Biochemist: The target is a protein containing a polymerase nucleotidyl transferase domain, and the binder is a nanobody, numbered sequentially along its chain.

Target: MKTGKLNKEFEKEIKKINEQIKEKYEPDKIILFGSSARGMITENSDIDMLIIKDTDKKRNERFREVRALVRDLKRRIPFSPLVYTPAEIEKRVNLGDFFVKEILKEGKVLYER

Starting nanobody: QVQLVESGGGLVQAGGSLRLSCAASGRTSGIIIVGWFRQAPGKERESVAAIGWSVGGTHYADSVKGRFTISRDNSKNTVYLQMNSLKPEDTAVYYCAAIDILRGKTNLEYNYWGQGTQVTVSS

Modelled complex:
């Protein structure tokens, strides 16, 4: 059973992470997805974000950068970023990637530049 | 933000050819797909062709396969529709549209549209 306290904890952490990424990484767009975007939060839920940025850096470098920028030793809620360029999103949409398509259709936009 | 301007429409005899252009201006970095649509009088708007903005995959309606070719010129932010073997039933206003994933809700719907260009195919 979900509680209002758990929901408030997620909302607080989502807001904090969103502001840190917005200010320090300067992405083009941030989309919350997964159970937290659908309001179906459990104690096992992650904070899942699709971060869109037109960059030449490799995907593992982007992942490490974003995680380092929001590092919080006291955080108990796992944070799972996906960092794609618009071209990578295009490719996955063209290949019929249901996962990416669902994020774009059902995700909650937290920031656009 | 992004603006789409179609050109190249006109009057052509059946069996003839036209090339439509869709020039994109403004901030184009969020565009992932550009499509051509058409609407004949009294009919619903229908998809004709689509192309991936950066990667270039193409899709065509069955009614135009083999006759129409969609292409792009990355250096000019322009997408083309080459229309060959034109038939009177191709007569319509042709619209260029884009899916931009960096603006508003990103539900994979075309969210930017041009004003259209008329194509008339006479017998």
């Amino acid at each position: 059973m979900k509680t209002g306290k758990l929901n408030k904890e997620f909302e607080k952490e989502i807001k904090k992470i969103n502001e840190q990424i917005k200010e320090k990484y300067e992405p083009d767009k941030i989309i919350l997805f997964g159970s937290s975007a659908r309001g179906m939060i459990t104690e096992n839920s992650d904070i899942d974000m699709l971060i869109i940025k037109d960059t030449d850096k490799k995907r593992n470098e982007r992942f490490r950068e974003v995680r380092a920028l929001v590092r919080d030793l006291k955080r108990r809620i796992p944070f799972s970023p996906l960092v794609y360029t618009p071209a990578e999103i295009e490719k996955r949409v063209n290949l019929g990637d249901f996962f990416v398509k669902e994020i774009l259709k059902e995700g909650k936009v937290l920031y656009e530049r | 933000q992004v603006q789409l301007v179609e050109s190249g429409g006109g009057l052509v005899q059946a069996g003839g050819s036209l090339r439509l252009s869709c020039a994109a201006s403004g901030r184009t970095s969020g565009i992932i797909i550009v499509g051509w649509f058409r609407q004949a009088p009294g009919k619903e708007r229908e998809s004709v062709a689509a192309i991936g903005w950066s990667v270039g995959g193409t899709h065509y309606a069955d009614s135009v396969k083999g006759r129409f070719t969609i292409s792009r010129d990355n250096s000019k932010n322009t997408v083309y529709l080459q229309m060959n073997s034109l038939k009177p039933e191709d007569t319509a206003v042709y619209y260029c549209a884009a899916i931009d994933i960096l603006r508003g809700k990103t539900n994979l719907e075309y969210n930017y549209w041009g004003q259209g260009t008329q194509v008339t195919v006479s017998s």

Where is the site?

Structural biologist: It spans the target's helical residues from Pro86 to Lys105 and strand residues including Asp28, Lys29, Ile52 and Glu112. The nanobody's CDR2 gathers around target Glu90, CDR3 reaches both strands and helices, and CDR1 Arg27 forms a salt bridge with target Asp28. All structures and binding outcomes here are computed predictions, not assay measurements.

Biochemist: The first step swaps I32N in CDR1 and G104Q in CDR3. Ile32 rests against target Glu90, and Gly104 makes backbone hydrogen bonds to target Lys29 and Glu112. What happens?

Structural biologist: The modelled interface deteriorates sharply, leaving no reliable pose. Lost hydrophobic contact or crowding at the glycine could each be responsible.

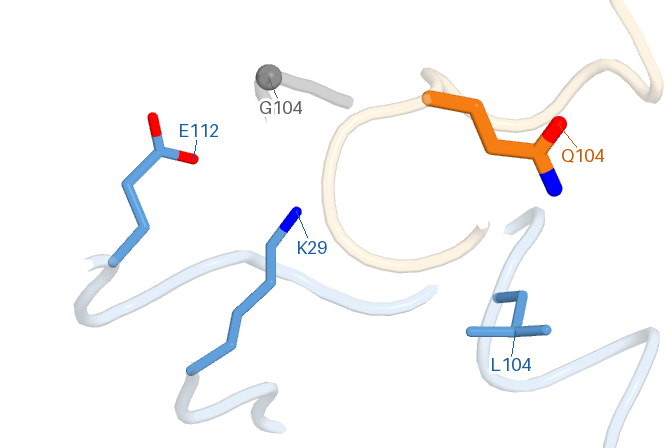
G104Q overlaid on the earlier pose, with the old side chain gray, the new one orange, and target Lys29, Leu104 and Glu112 blue. In every panel, a dashed line is a polar contact in that particular model; some don't hold up in repeat predictions, and the text doesn't count them.

Biochemist: What about G52R in CDR2, where glycine only grazes target Glu90?

Structural biologist: It is a much poorer predicted binder, with no dependable placement. Arginine could in principle pair with glutamate, but nearby opposite charge is evidently not enough.

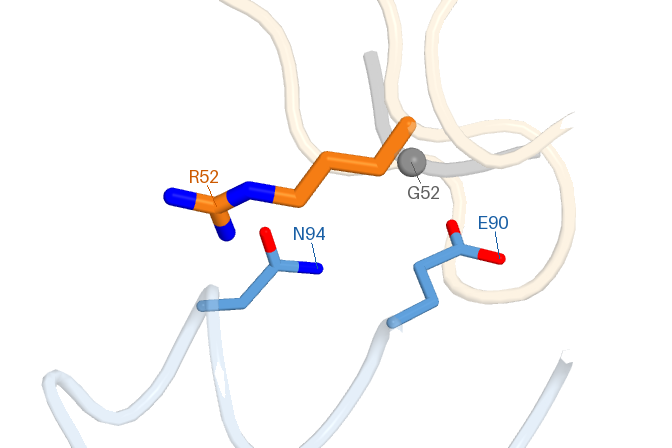
G52R beside target Glu90 and Asn94.

Biochemist: And G52N, at that same glycine?

Structural biologist: It also underperforms badly in silico, and its pose is uncertain. Perhaps a polar group there cannot repay the cost of shedding water.

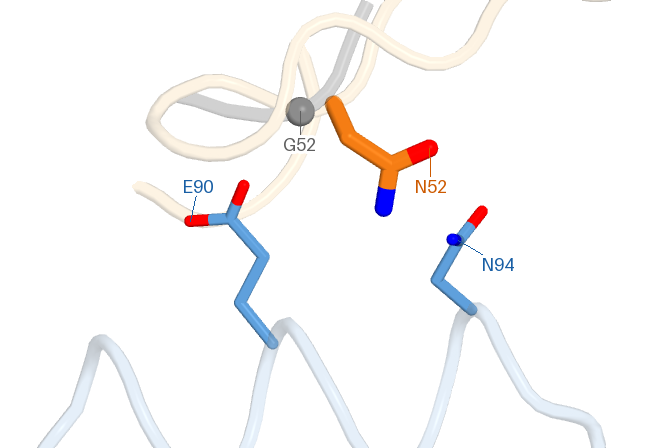
G52N beside target Glu90 and Asn94.

Biochemist: Next are S29L in CDR1 and G57N in CDR2. Ser29 brushes target Asp54 and Pro86, while Gly57 has no steady partner.

Structural biologist: The modelled interface improves, and this becomes the incumbent. Leu29 packs against target Asp54 and Pro86, Asn57 hydrogen-bonds to target Asn94, and the binder's Ser54 gains a hydrogen bond to target Glu90. Both swaps seem to bridge gaps, so neither gets sole credit.

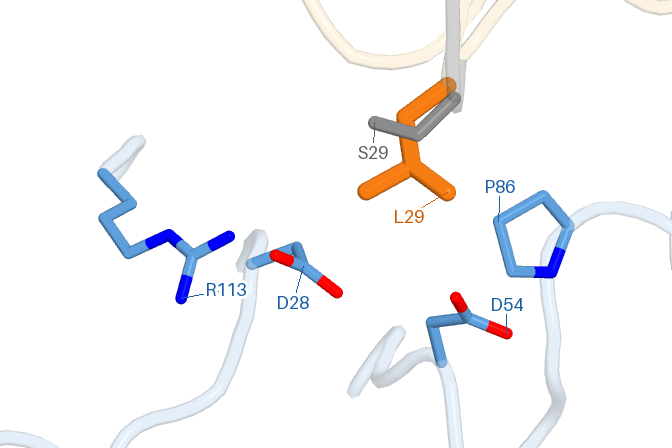
S29L with target Asp28, Asp54, Pro86 and Arg113.

Biochemist: On that design, how does G52R fare with G56L? Both CDR2 glycines lightly touch target Glu90.

Structural biologist: The pair is expected to be a far weaker binder and finds no convincing pose. Arg52 has already done poorly alone, so this says little about Leu56.

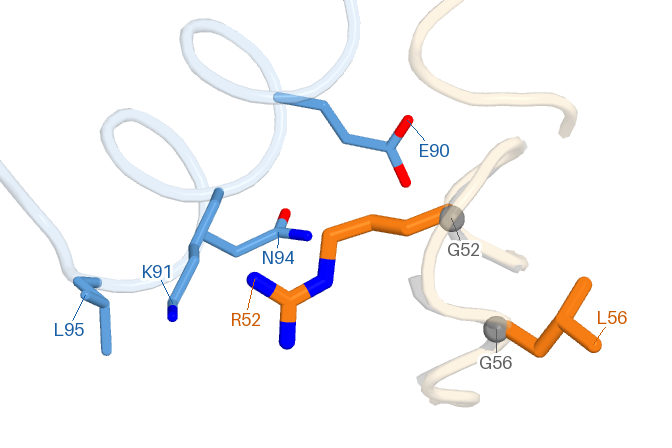
G52R and G56L overlaid on the earlier pose, near target Glu90, Lys91, Asn94 and Leu95.

Biochemist: Take I32Y with N107D. Ile32 leans on target Glu90, and CDR3 Asn107 just reaches target Lys105.

Structural biologist: The modelled interface deteriorates severely, and the nanobody cannot be placed reliably. Tyrosine may fit poorly against the helix, though the aspartate could also be at fault.

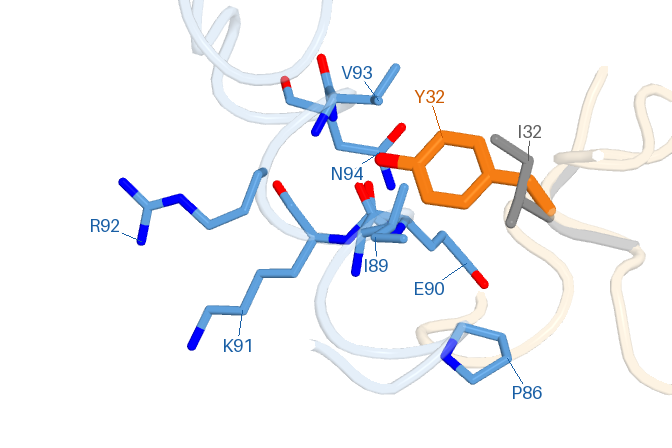
I32Y overlaid on the earlier pose, near target Pro86, Ile89, Glu90 and Val93.

Biochemist: Now I101L and L102M in CDR3. Ile101 hydrogen-bonds through its backbone to target Lys29 and packs against target Pro86 and Ile89. Leu102 lies against target Asp28, Lys29 and Ile52.

Structural biologist: This is a far poorer predicted binder, without a trustworthy pose. Both swaps stay hydrophobic, which suggests that exact shape matters at one position or both.

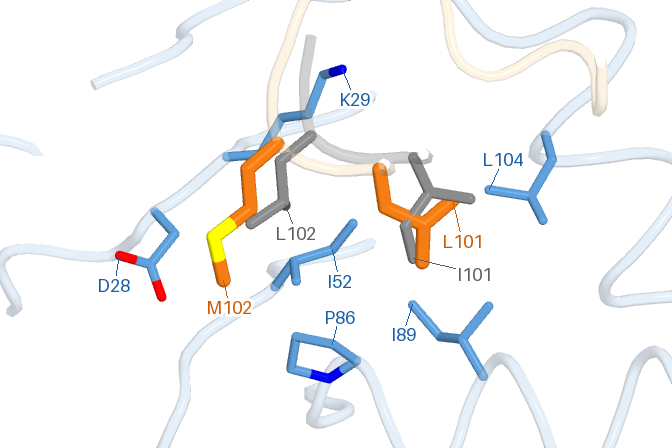
I101L and L102M with target Asp28, Lys29, Ile52, Pro86 and Ile89.

Biochemist: What of I101V with G104N? Both original residues make backbone bonds to target Lys29, with Gly104 also bonding to target Glu112.

Structural biologist: They underperform heavily in silico, with no settled pose. Valine may leave a gap, or asparagine may disturb a backbone arrangement that needs glycine. The two effects cannot be separated.

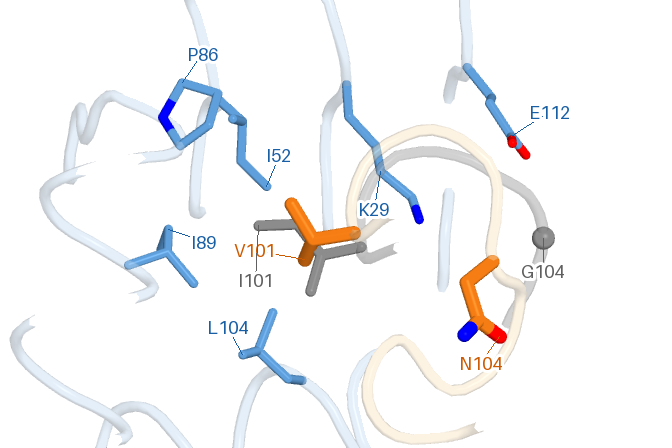
I101V and G104N with target Lys29, Pro86, Ile89 and Glu112.

Biochemist: Then come G56A and R103Y. Gly56 skims target Glu90, and CDR3 Arg103 hydrogen-bonds to the backbone of target Arg113.

Structural biologist: The result is expected to be a weaker binder. Ala56 has no steady contact, Tyr103 only grazes target Lys29 and Glu112, and the binder's Ser54 stops packing against target Ala87. Losing the arginine's hydrogen bond plausibly contributes.

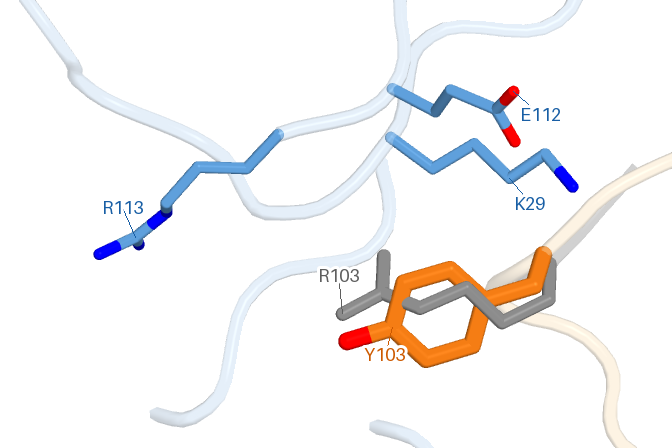
R103Y with target Lys29, Glu112 and Arg113.

Biochemist: How about K105M? The binder's Lys105, in CDR3, makes slight contact with the target's own Lys105.

Structural biologist: It is a poorer predicted binder. Methionine packs against target Gly107 and removes a meeting of like charges, so the contacts do not explain the decline.

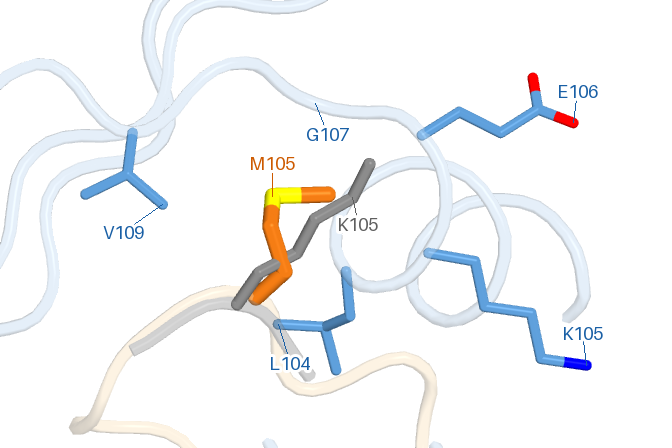
K105M with target Leu104, Lys105, Gly107 and Val109.

Biochemist: Consider I32K with S54Y. Ile32 packs against target Glu90, while CDR2 Ser54 rests on target Ala87 and hydrogen-bonds to target Glu90, including through its backbone.

Structural biologist: The modelled interface deteriorates greatly, and the nanobody docks differently. Lys32 forms a salt bridge with target Asp48 and packs against target Phe99, while Tyr54 meets target Ser35. Together, the swaps probably spoil the original fit around target Glu90.

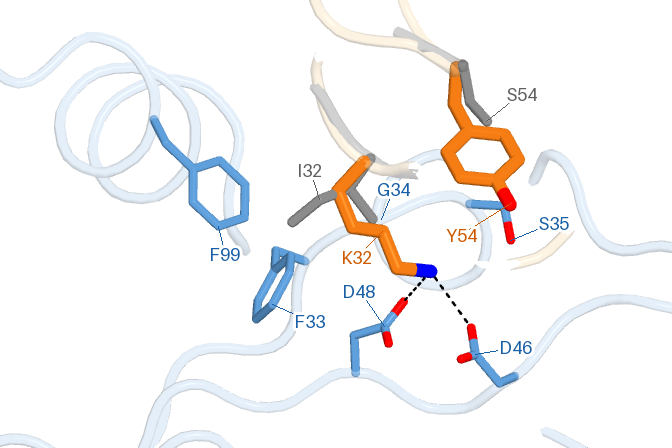
S54Y and I32K, with old and new binders superimposed, near target Ser35, Asp48 and Phe99.

Biochemist: What does G52W do to the glycine that grazes target Glu90?

Structural biologist: It outperforms the incumbent in silico and replaces it. Trp52 packs against target Glu90, Val93 and Asn94, although Ser54 loses its contact with target Ala87 and Asn57 its hydrogen bond to target Asn94. So there is room here, and a broad, mostly nonpolar ring seems to suit the helix surface as arginine and asparagine do not.

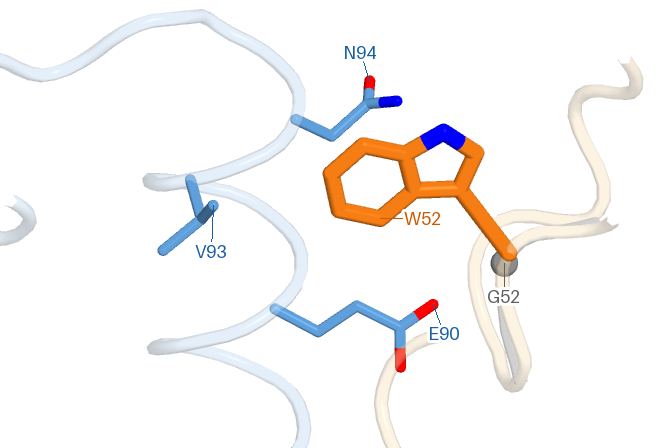
G52W with target Glu90, Val93 and Asn94.

Biochemist: From there, take W52R and V55L. Trp52 covers those three residues, and CDR2 Val55 packs against target Glu90, Lys91 and Asn94, with a backbone bond to that glutamate.

Structural biologist: A much weaker binder is expected, and no clear pose emerges. Trading the ring for arginine could account for that, leaving leucine's effect unknown.

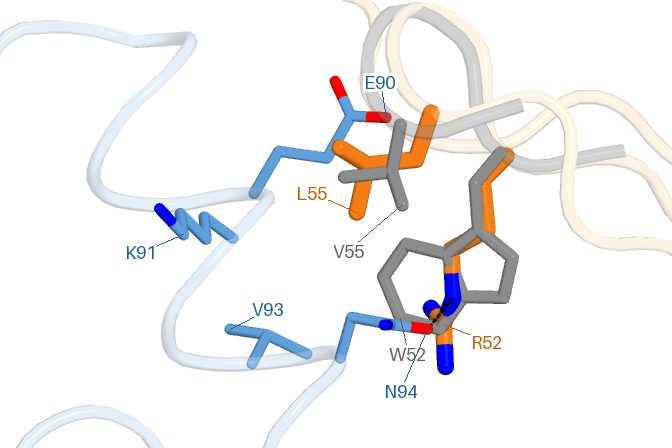
V55L and W52R with target Glu90, Lys91, Val93 and Asn94.

Biochemist: And I32V with W52E, where both current residues press on target Glu90?

Structural biologist: The design underperforms by a wide margin in silico, with no credible pose. Glu52 would remove the ring and put negative charge beside the target's glutamate, though the shorter Val32 may contribute.

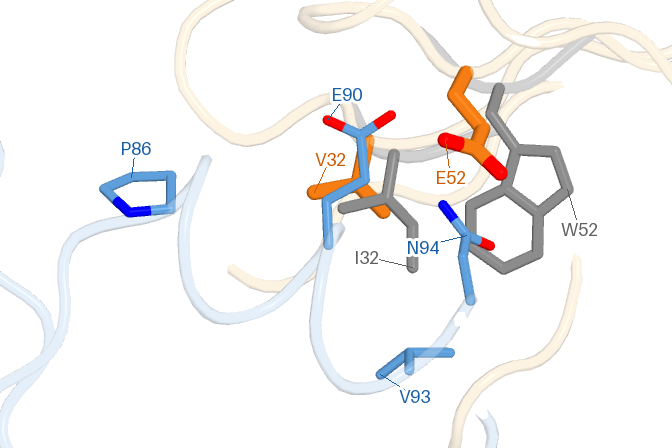
W52E and I32V with target Pro86, Glu90, Val93 and Asn94.

Biochemist: What about W53R? This CDR2 tryptophan bonds to target Glu90 through its backbone.

Structural biologist: It is a much poorer predicted binder. Yet Arg53 keeps that bond, and the binder's Arg27 gains one to the backbone of target Arg113. The contacts offer no explanation; perhaps tryptophan supports the loop's shape.

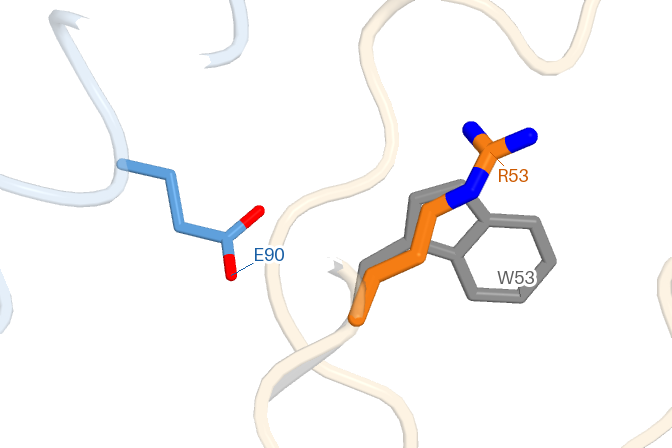
W53R beside target Glu90.

Biochemist: Next are L29S and V55D. Leu29 sits against target Asp54 and Pro86, and Val55 against target Glu90, Lys91 and Asn94.

Structural biologist: The modelled interface deteriorates drastically, with no reliable docking. Earlier designs hold a pose with Ser29, so I suspect Asp55, whose charge would sit near target Glu90, but it is not tested alone.

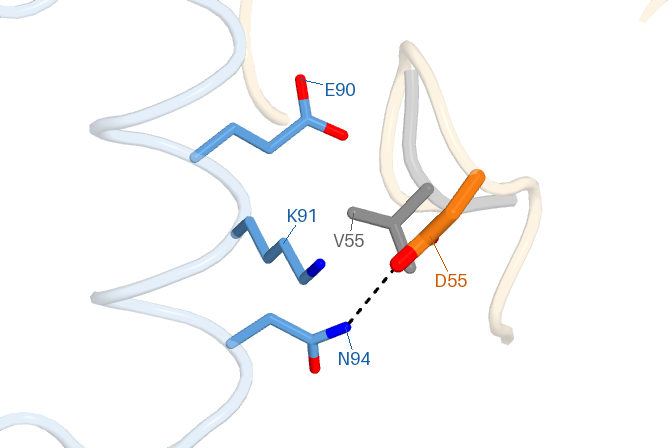
V55D with target Glu90, Lys91 and Asn94.

Biochemist: How do S54V and N107G fare? Ser54 hydrogen-bonds to target Glu90 by side chain and backbone, and Asn107 brushes target Leu104 and Lys105.

Structural biologist: They give a better predicted binder, which becomes the incumbent. Val54 keeps the backbone bond and packs against target Glu90, while the binder's Gly107 forms a backbone-to-backbone hydrogen bond with target Leu104. Glycine may let CDR3 settle closer, but either swap could supply the gain.

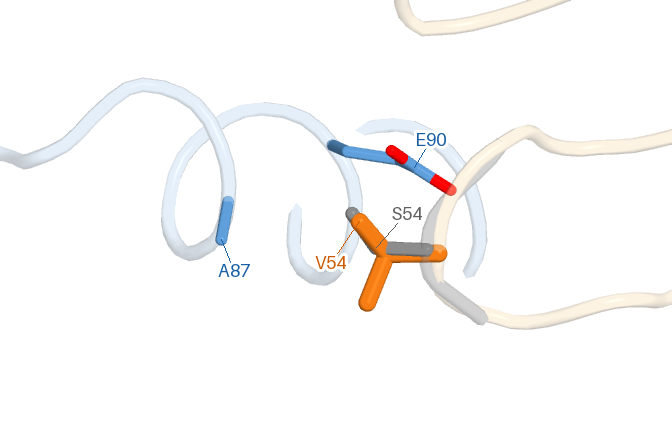
S54V with target Ala87 and Glu90.

Biochemist: Now N57T with L102K. Asn57 hardly touches target Asn94, and Leu102 packs against target Asp28, Lys29 and Ile52.

Structural biologist: This is expected to be a far weaker binder, and its placement is unresolved. Lysine would bring charge against the target's hydrophobic Ile52 and positive Lys29, making it the likelier cause, though threonine is not cleared.

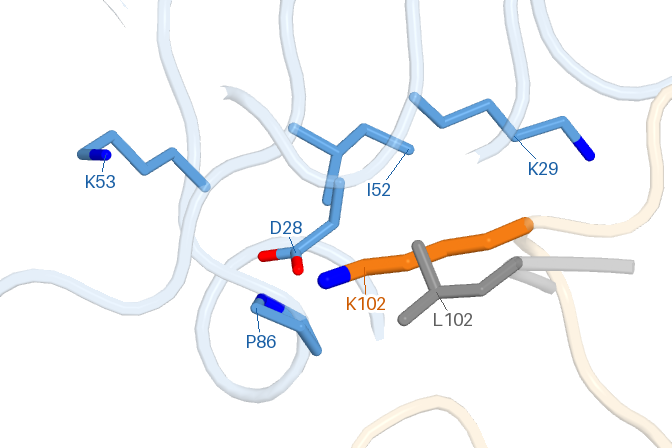
L102K overlaid on the earlier pose, near target Asp28, Lys29 and Ile52.

Biochemist: And W52P with G107W? Trp52 lies across target Glu90, Val93 and Asn94, and Gly107 bonds to the backbone of target Leu104.

Structural biologist: They underperform severely in silico, without a dependable pose. Proline gives up the broad ring and restricts the backbone, while tryptophan may crowd CDR3's close approach. Either might suffice.

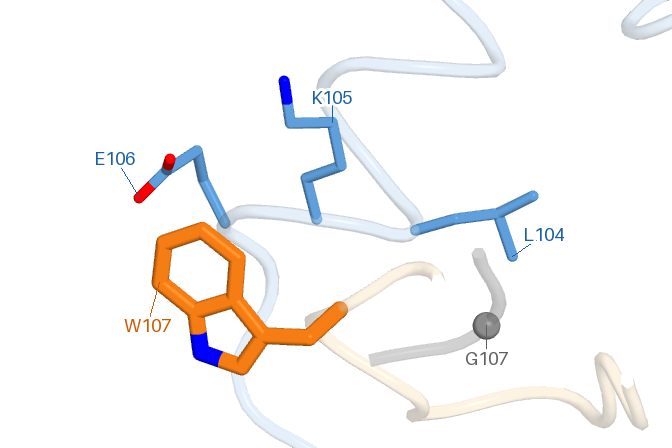
G107W overlaid on the earlier pose, near target Leu104, Lys105 and Glu106.

Biochemist: Which design comes out best overall?

Structural biologist: The one carrying S29L, G52W, S54V, G57N and N107G. It is a far better predicted binder than the start, and its interface is modelled with confidence.

Its sequence: QVQLVESGGGLVQAGGSLRLSCAASGRTLGIIIVGWFRQAPGKERESVAAIWWVVGNTHYADSVKGRFTISRDNSKNTVYLQMNSLKPEDTAVYYCAAIDILRGKTGLEYNYWGQGTQVTVSS

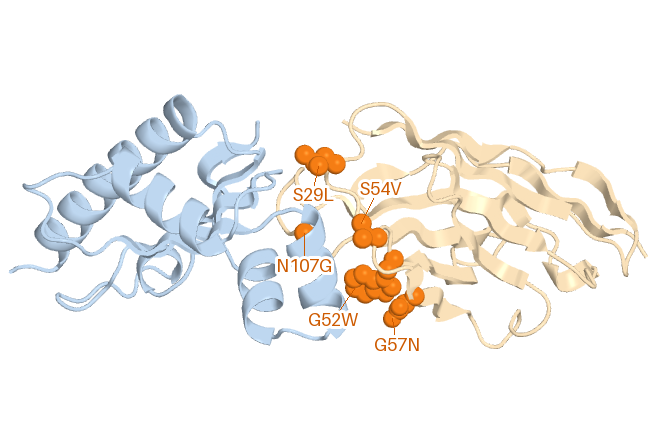
The whole final complex, with the target pale blue, the binder pale orange, and side chains that differ from the start as orange spheres.

Biochemist: So what does this target want from a binder?

Structural biologist: The predictions favor largely nonpolar packing around target Glu90, combined with backbone hydrogen bonds. Binder Trp52 covers the helix and is the only gain traced to a single swap. Trp53, Val54 and Val55 bond to that glutamate through their backbones, Ile32 rests against it, and Leu29 covers target Asp54 and Pro86.

In CDR3, they favor branched hydrophobic side chains: Ile101 against target Ile89, Leu102 against target Ile52, and Leu108 against target Val93 and Leu104. Glycines at binder positions 104 and 107 make close backbone bonds. Charge appears useful at the edge, where binder Arg27 pairs with target Asp28 and binder Arg103 with target Glu112.

The predictions argue against arginine or asparagine at binder position 52, arginine at 53 and methionine at 105. More tentatively, since the evidence comes from paired swaps, they discourage charge at binder positions 32, 55 and 102, reshaping Ile101 or Leu102, and adding bulk at 104 or 107.